Mutating a minibinder against Cas2

The target was the CRISPR-associated endonuclease Cas2 from Campylobacter hyointestinalis.

Target sequence: MRVMVMFDIPVKTKDQIKRVTNFRSQLIKRGYFMMQFSVYMRVVRGMTSARAHIERLKGILPPEGNIRLLSQKGSLIT

Starting binder: GYILVIVIDEENGGVTLELIPADDDDDDDERRRRFLRYVIRVIREQLEPAPETDPRLYRALRRVLSILKRMLAEAQ

Modelled complex:
């Protein structure tokens, strides 16, 4: 099972650059590798591990206020 | 900005997408559409392998593209 993370966090100010740099560092520390700029991937063992990993990612985002989860309920079941 | 998390289940052929707003702005449909278009372009141009090179990843990314296109259409 693979988890890919793609993002477009702005990098106009020094604070924004620092937050993006920390986010990238946290991805690397958690076993992600950089496929290209702003695209990271990790192999995980199963869906429970993938869920836990997504929740950890949400917890490492610096809050510029509250992070709002837009639920995308389009889990593809094939 | 946005963060997109994609889970690819190669064994069952399923994919799951979660779109996470990463800043404290109000919902901005145009910014979301721009991000989704960017992701589609990156997958098609930079991440998608030749089908014979990695057929499981190719099929998974084609499914991801289908979902992203639906998400983009629903934002209208």
């Amino acid at each position: 099972m693979r988890v890919m993370v793609m993002f477009d966090i702005p990098v106009k100010t020094k604070d924004q650059i620092k937050r993006v740099t920390n986010f990238r560092s946290q991805l690397i520390k958690r076993g992600y590798f950089m496929m290209q700029f702003s695209v990271y991937m990790r192999v995980v063992r199963g869906m429970t591990s993938a869920r836990a990993h997504i929740e950890r990612l949400k917890g490492i985002l610096p809050p510029e206020g509250n992070i709002r989860l837009l639920s995308q309920k389009g889990s593809l079941i094939t | 900005g946005y963060i997109l998390v994609i889970v690819i289940d190669e064994e069952n052929g399923g994919v799951t997408l979660e779109l996470i707003p990463a800043d404290d702005d109000d919902d901005d449909d145009e910014r979301r559409r721009r991000f989704l278009r960017y992701v589609i372009r990156v997958i098609r141009e930079q991440l998608e392998p030749a089908p014979e090179t990695d057929p499981r990843l190719y099929r998974a990314l084609r499914r991801v593209l289908s979902i992203l296109k639906r998400m983009l259409a629903e934002a209208q």

All structures and outcomes here came from modelling, and are plausible but untested predictions.

The first mutant carried P21E, F35L, E45R and Q46E, and computed binding went up. In the binder's second strand, Pro21 had only grazed the target, whereas Glu21 lay against target Arg68 and formed a backbone hydrogen bond with it. Proline lacks an amide hydrogen, so replacing it may have improved strand pairing. In the first helix, Leu35 kept phenylalanine's contacts with target Phe7 and Asp8 and added Met6. Position 46 stayed against target Gln36, and position 45 still had no lasting contact. No mutation could be credited alone, and all four entered the working design.

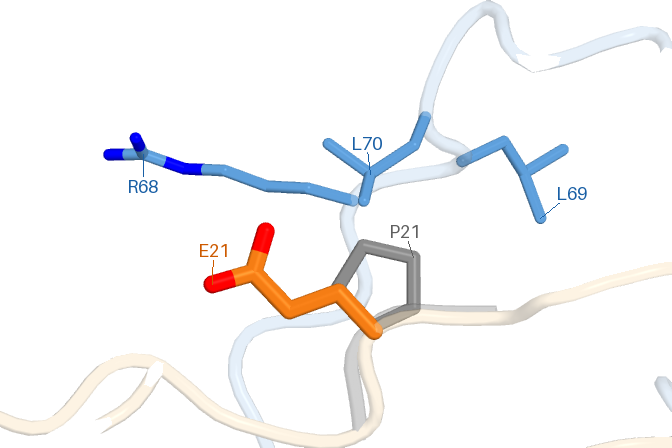
P21E near target Arg68, Leu69 and Leu70, with the old side chain gray, the new one orange and target residues blue. These views use one predicted model apiece and draw its polar contacts as dashes; the description keeps to bonds found in a majority of the models.

With I6Q, E10I and L17V, computed binding fell sharply, and no reliable pose emerged. Binder Ile6 had paired with the backbone of target Met4 and rested on Met6, a greasy setting that probably suited glutamine poorly. Isoleucine at loop position 10 could not keep the salt bridge to target Arg2, while Leu17 had made no regular contact.

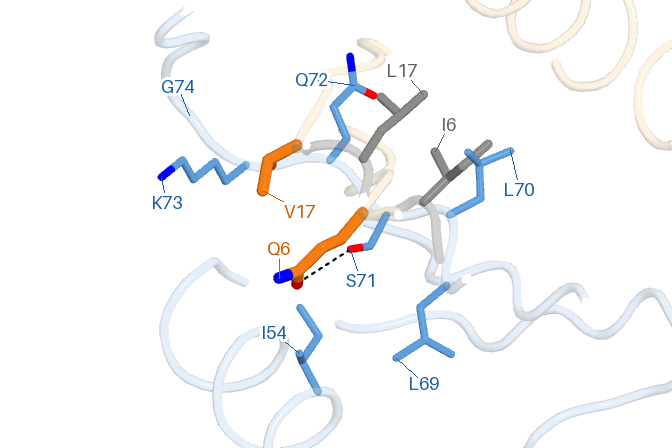
I6Q and L17V near target Ile54 and Leu69 through Gly74.

I20Q with L35H was far inferior by the score, leaving the binder's placement uncertain. Binder Ile20 had lain against target Lys58 and Leu69, and Leu35 against Met6, Phe7 and Asp8. Both mutations put polar groups where hydrocarbon had packed, which likely made burial costly.

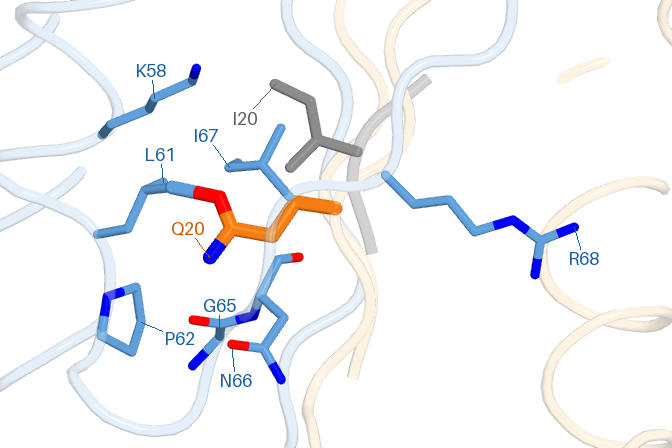
I20Q near target Lys58, Leu61, Ile67 and Arg68.

Combining I8F, V15L, E18R and E46F drove computed binding far down, without a trustworthy pose. E18R replaced the binder's salt-bridge partner for target Lys58 with a like charge. Bulky rings arrived at position 8, which had paired with the backbone of target Arg2, and at position 46, beside target Gln36. Val15 had lacked a stable contact. Repulsion or crowding could have been responsible.

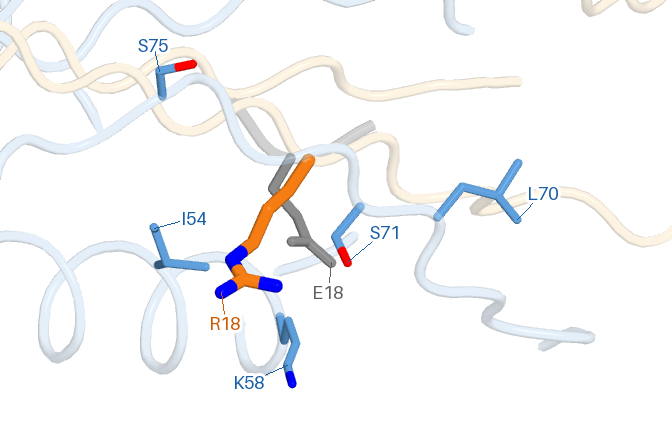
E18R near target Ile54, Lys58 and Ser71.

The pair E10D and V15I proved inferior by the score. The binder's shorter Asp10 kept the salt bridge to target Arg2 but no longer packed against it, while Ile15 gained a backbone hydrogen bond with target Ser75. These small changes did not clearly explain the decline.

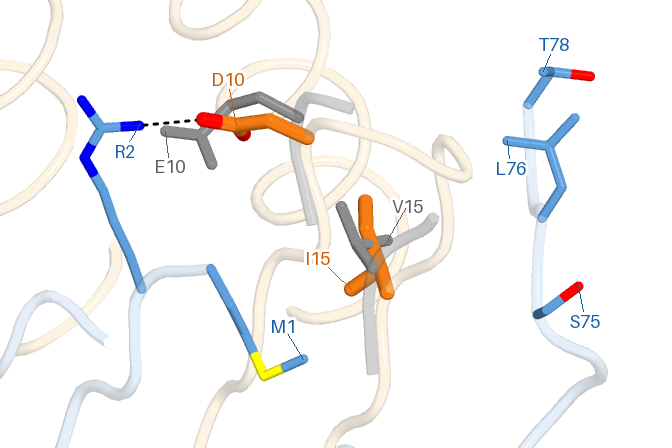
V15I and E10D near target Met1, Arg2, Ser75 and Leu76.

Computed binding went down with E21Q, R34E and R63E. Binder Gln21 retained the backbone bond to target Arg68 but lost the packing. In the first helix, R34E turned a salt bridge with target Asp8 into a meeting of negative charges, a plausible penalty. Glu63, in the second helix, gained contact with target Gly74, but the mutant was set aside.

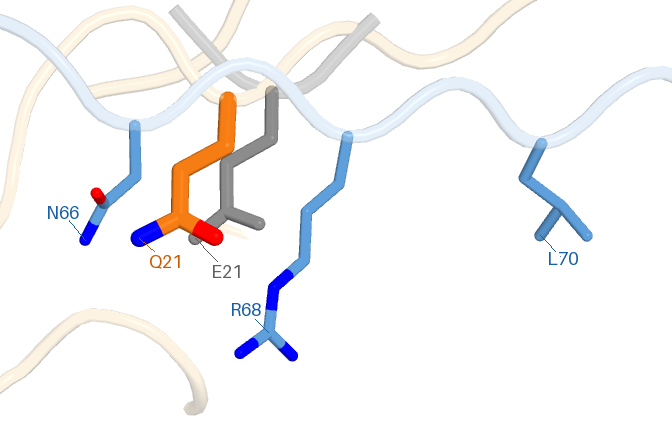
E21Q near target Asn66, Arg68 and Leu70.

A mutant bearing L4V, V7D, D9M and D23E was much inferior by the score and had no dependable pose. Three mutations fell in the binder's first strand, where Leu4 had paired with and packed against target Met6, Val7 had touched Met1, Val3 and Ala50, and Asp9 had touched Met1. Binder Asp23 had rested on target Pro10. Placing aspartate in Val7's nonpolar niche seemed the likeliest problem.

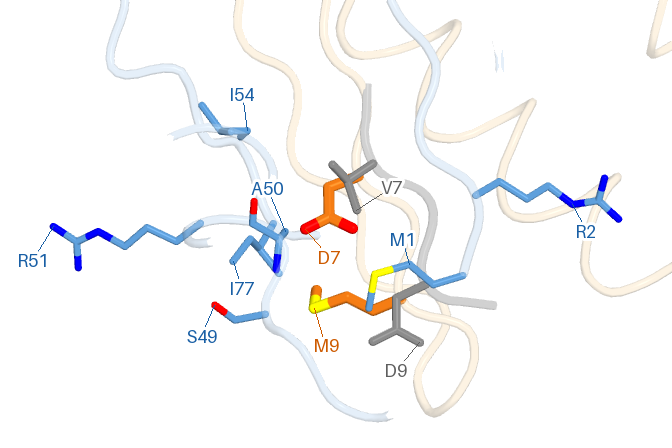
V7D and D9M near target Met1, Arg2, Ala50 and Ile54, with the mutant laid onto the earlier design's pose.

I20F, R31Y and R34N together lowered computed binding steeply. Binder Phe20 reached more of the target than isoleucine had, adding Leu61 and Ile67 to Lys58 and Leu69. However, Arg31 and Arg34 had both formed salt bridges with target Asp8, and neither replacement held a contact. Losing that charge pairing may have outweighed the extra packing.

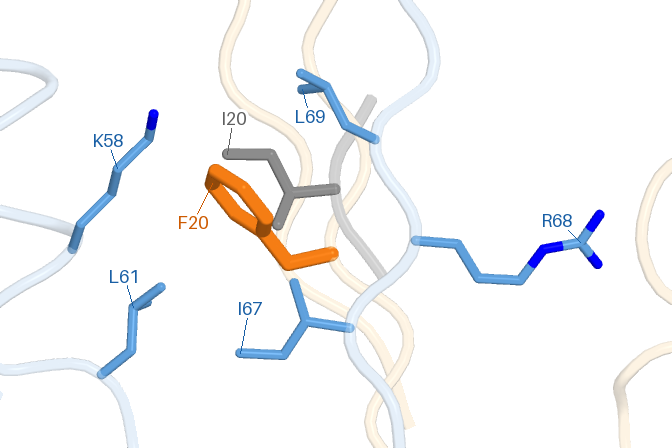
I20F near target Lys58, Leu61, Ile67 and Leu69.

For I6Y, E21L and L35K, computed binding dropped heavily. Binder Tyr6 kept its backbone bond and covered target Met4 as well as Met6. Leu21 traded the pairing with target Arg68 for contacts with Leu61, Ile67 and Leu69. Lys35 lost all of leucine's contacts, and Arg31 left target Asp8, suggesting that the helix had loosened.

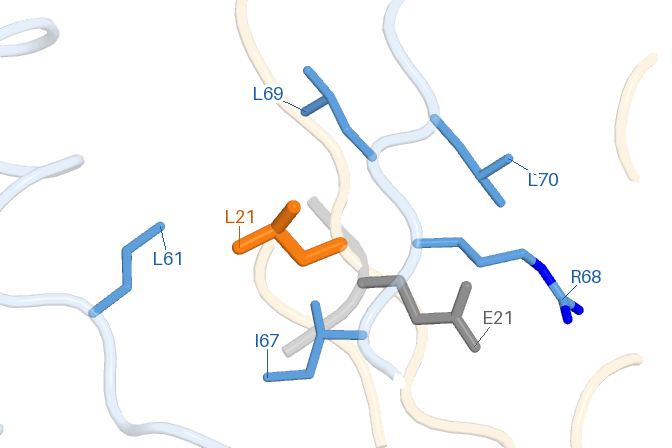
E21L near target Leu61, Ile67, Arg68 and Leu69.

The set L19K, R34L, L35A and L47A scored as far inferior, and its pose was unresolved. The alanines shortened binder side chains that had packed against the target, Leu35 around Met6 and Leu47 on Met4 and Met35. R34L removed a salt bridge partner for target Asp8, and L19K put a charge where leucine had brushed target Leu70. The helix probably had too little left to hold it.

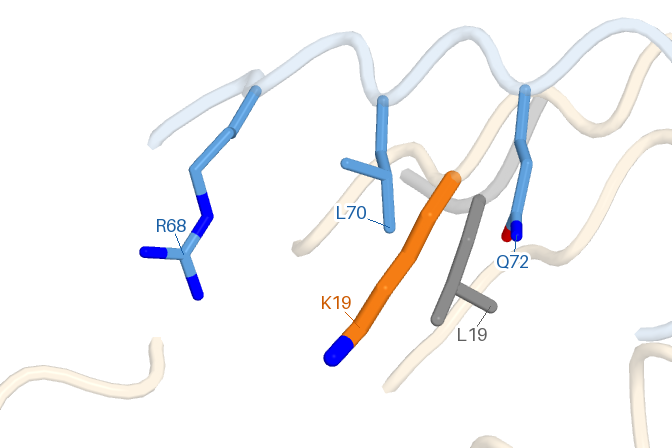
L19K near target Arg68, Leu70 and Gln72.

R31W with V39I sent computed binding sharply down. Binder Ile39 touched target Met6 just as valine had. Trp31, however, kept none of arginine's contacts with target Asp8 and Pro10, and binder Arg34 lost its salt bridge too. A large ring appeared to be no substitute for a positive charge here.

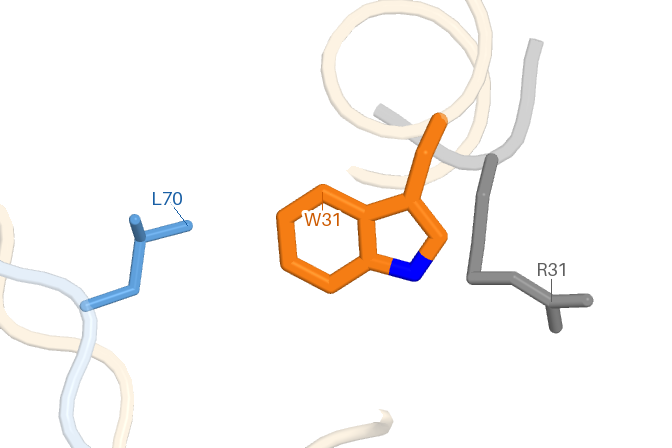
R31W near target Leu70, with the old binder laid onto the new pose.

The mutant with I8V, E21T, R31E and E46Q was greatly inferior by the score, and the binder shifted. Its Val8 preserved the backbone bond to target Arg2, and Gln46 hydrogen-bonded to target Gln36 and touched Met35. Thr21 left target Arg68 for Asn66. Glu31 made no sustained contact, and Arg34 again lost target Asp8, consistent with that aspartate favoring positive neighbors.

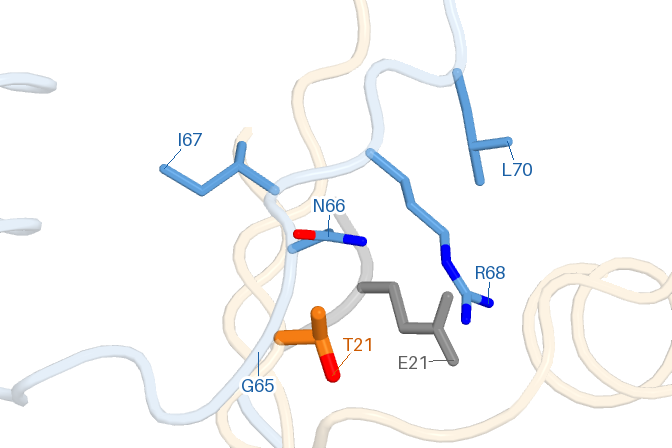
E21T near target Asn66, Ile67 and Arg68.

G1A, E18R and D24Y reduced computed binding. Binder Ala1 gained packing on target Ile9, but Arg18 faced target Lys58 with a like charge where glutamate had formed a salt bridge. In the loop, Tyr24 exchanged a salt bridge with target Arg68 for contact with Pro62. The two lost charge pairs probably cost more than the packing returned.

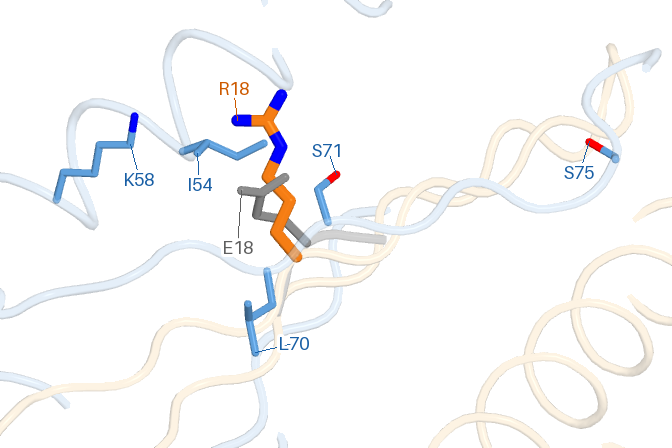
E18R near target Ile54, Lys58 and Ser71.

With E10P and D28R, computed binding went up. Binder Pro10 gave up the salt bridge to target Arg2 and only skimmed Met1, while Arg28 came near the like-charged target Arg68, where aspartate had made no lasting contact. Binder Ile43 picked up target Met4 as Leu47 lost Met4 and Met35. The contacts did not explain the gain, though proline may have stiffened the loop. Both mutations joined the working design.

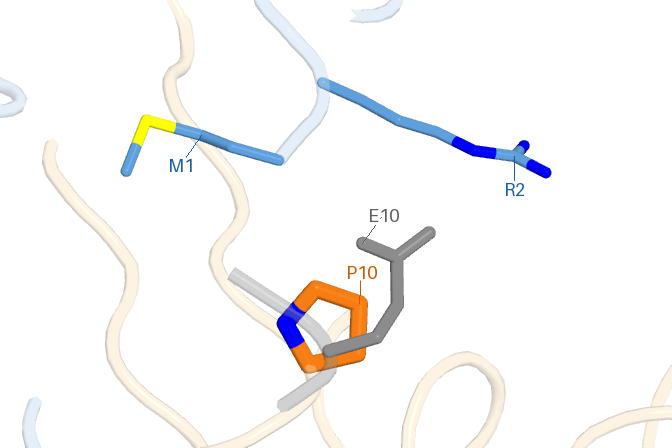
E10P near target Met1 and Arg2.

D24Y, R32Q, L35V and I67M made a mutant far inferior by the score, with no convincing pose. In the working design, Asp24 no longer held the target, Arg32 only brushed target Leu70, and Ile67 lightly touched target Gln72 through Gly74. Only Leu35 had packed firmly, so valine's shorter reach toward target Met6, Phe7 and Asp8 was the leading suspect.

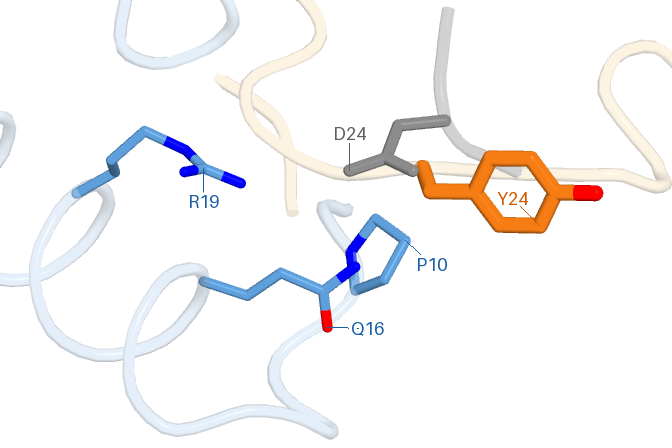
D24Y near target Pro10, Gln16 and Arg19, with the mutant laid onto the earlier design's pose.

The combination V5I, I6V and A22V was superior by the score. In the binder's first strand, Ile5 added target Ile54 to its contact with Leu57, and the smaller Val6 kept both the backbone bond to target Met4 and the packing on Met6. Val22 rested on target Ile9, whereas alanine had merely grazed Asn66. These strand-friendly, branched side chains probably filled the nonpolar surface more closely, and all three were kept.

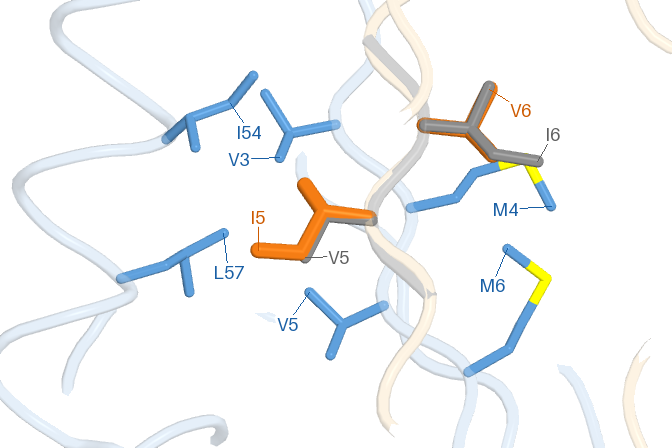
I6V and V5I near target Met4, Met6, Ile54 and Leu57.

That mutant was the best overall, far superior to the start by the score and with a confidently predicted interface. It carried V5I, I6V, E10P, P21E, A22V, D28R, F35L, E45R and Q46E.

Final binder: GYILIVVIDPENGGVTLELIEVDDDDDRDERRRRLLRYVIRVIRRELEPAPETDPRLYRALRRVLSILKRMLAEAQ

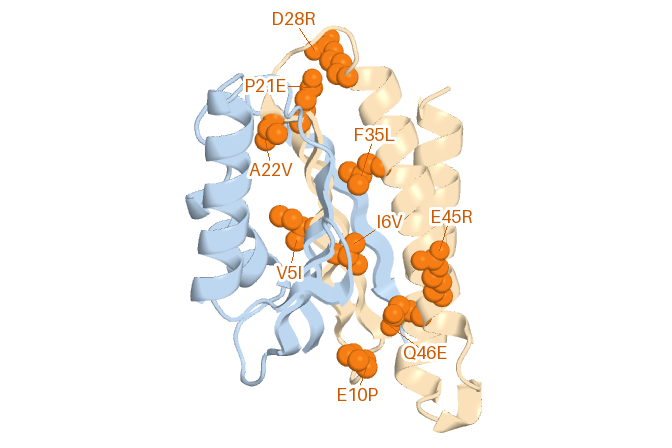
The whole final complex, with the target pale blue, the binder pale orange and side chains that differ from the start as orange spheres.

The predictions favored a binder that paired two strands with Cas2. Binder positions 2, 4, 6 and 8 bonded to the backbone of target Asp8, Met6, Met4 and Arg2, while positions 15, 17, 19 and 21 bonded to target Gly74, Gln72, Leu70 and Arg68. Aliphatic side chains suited binder positions 3 through 7, 20 and 22, against a largely nonpolar surface that included target Met6, Ile9, Ile54, Leu57 and Leu61. Leucine suited position 35, over target Met6 and Phe7.

The favored charges were arginines at binder positions 31 and 34 for target Asp8, glutamate at 18 for target Arg51 and Lys58, and glutamate at 21 beside target Arg68. The salt bridge from position 10 was dispensable. Although no mutation was tested alone, the predictions argued against polar groups at binder positions 6, 7, 20 and 35, shrinking Leu35, reversing the charge at 18, and trading either arginine at 31 or 34 for a neutral or acidic residue.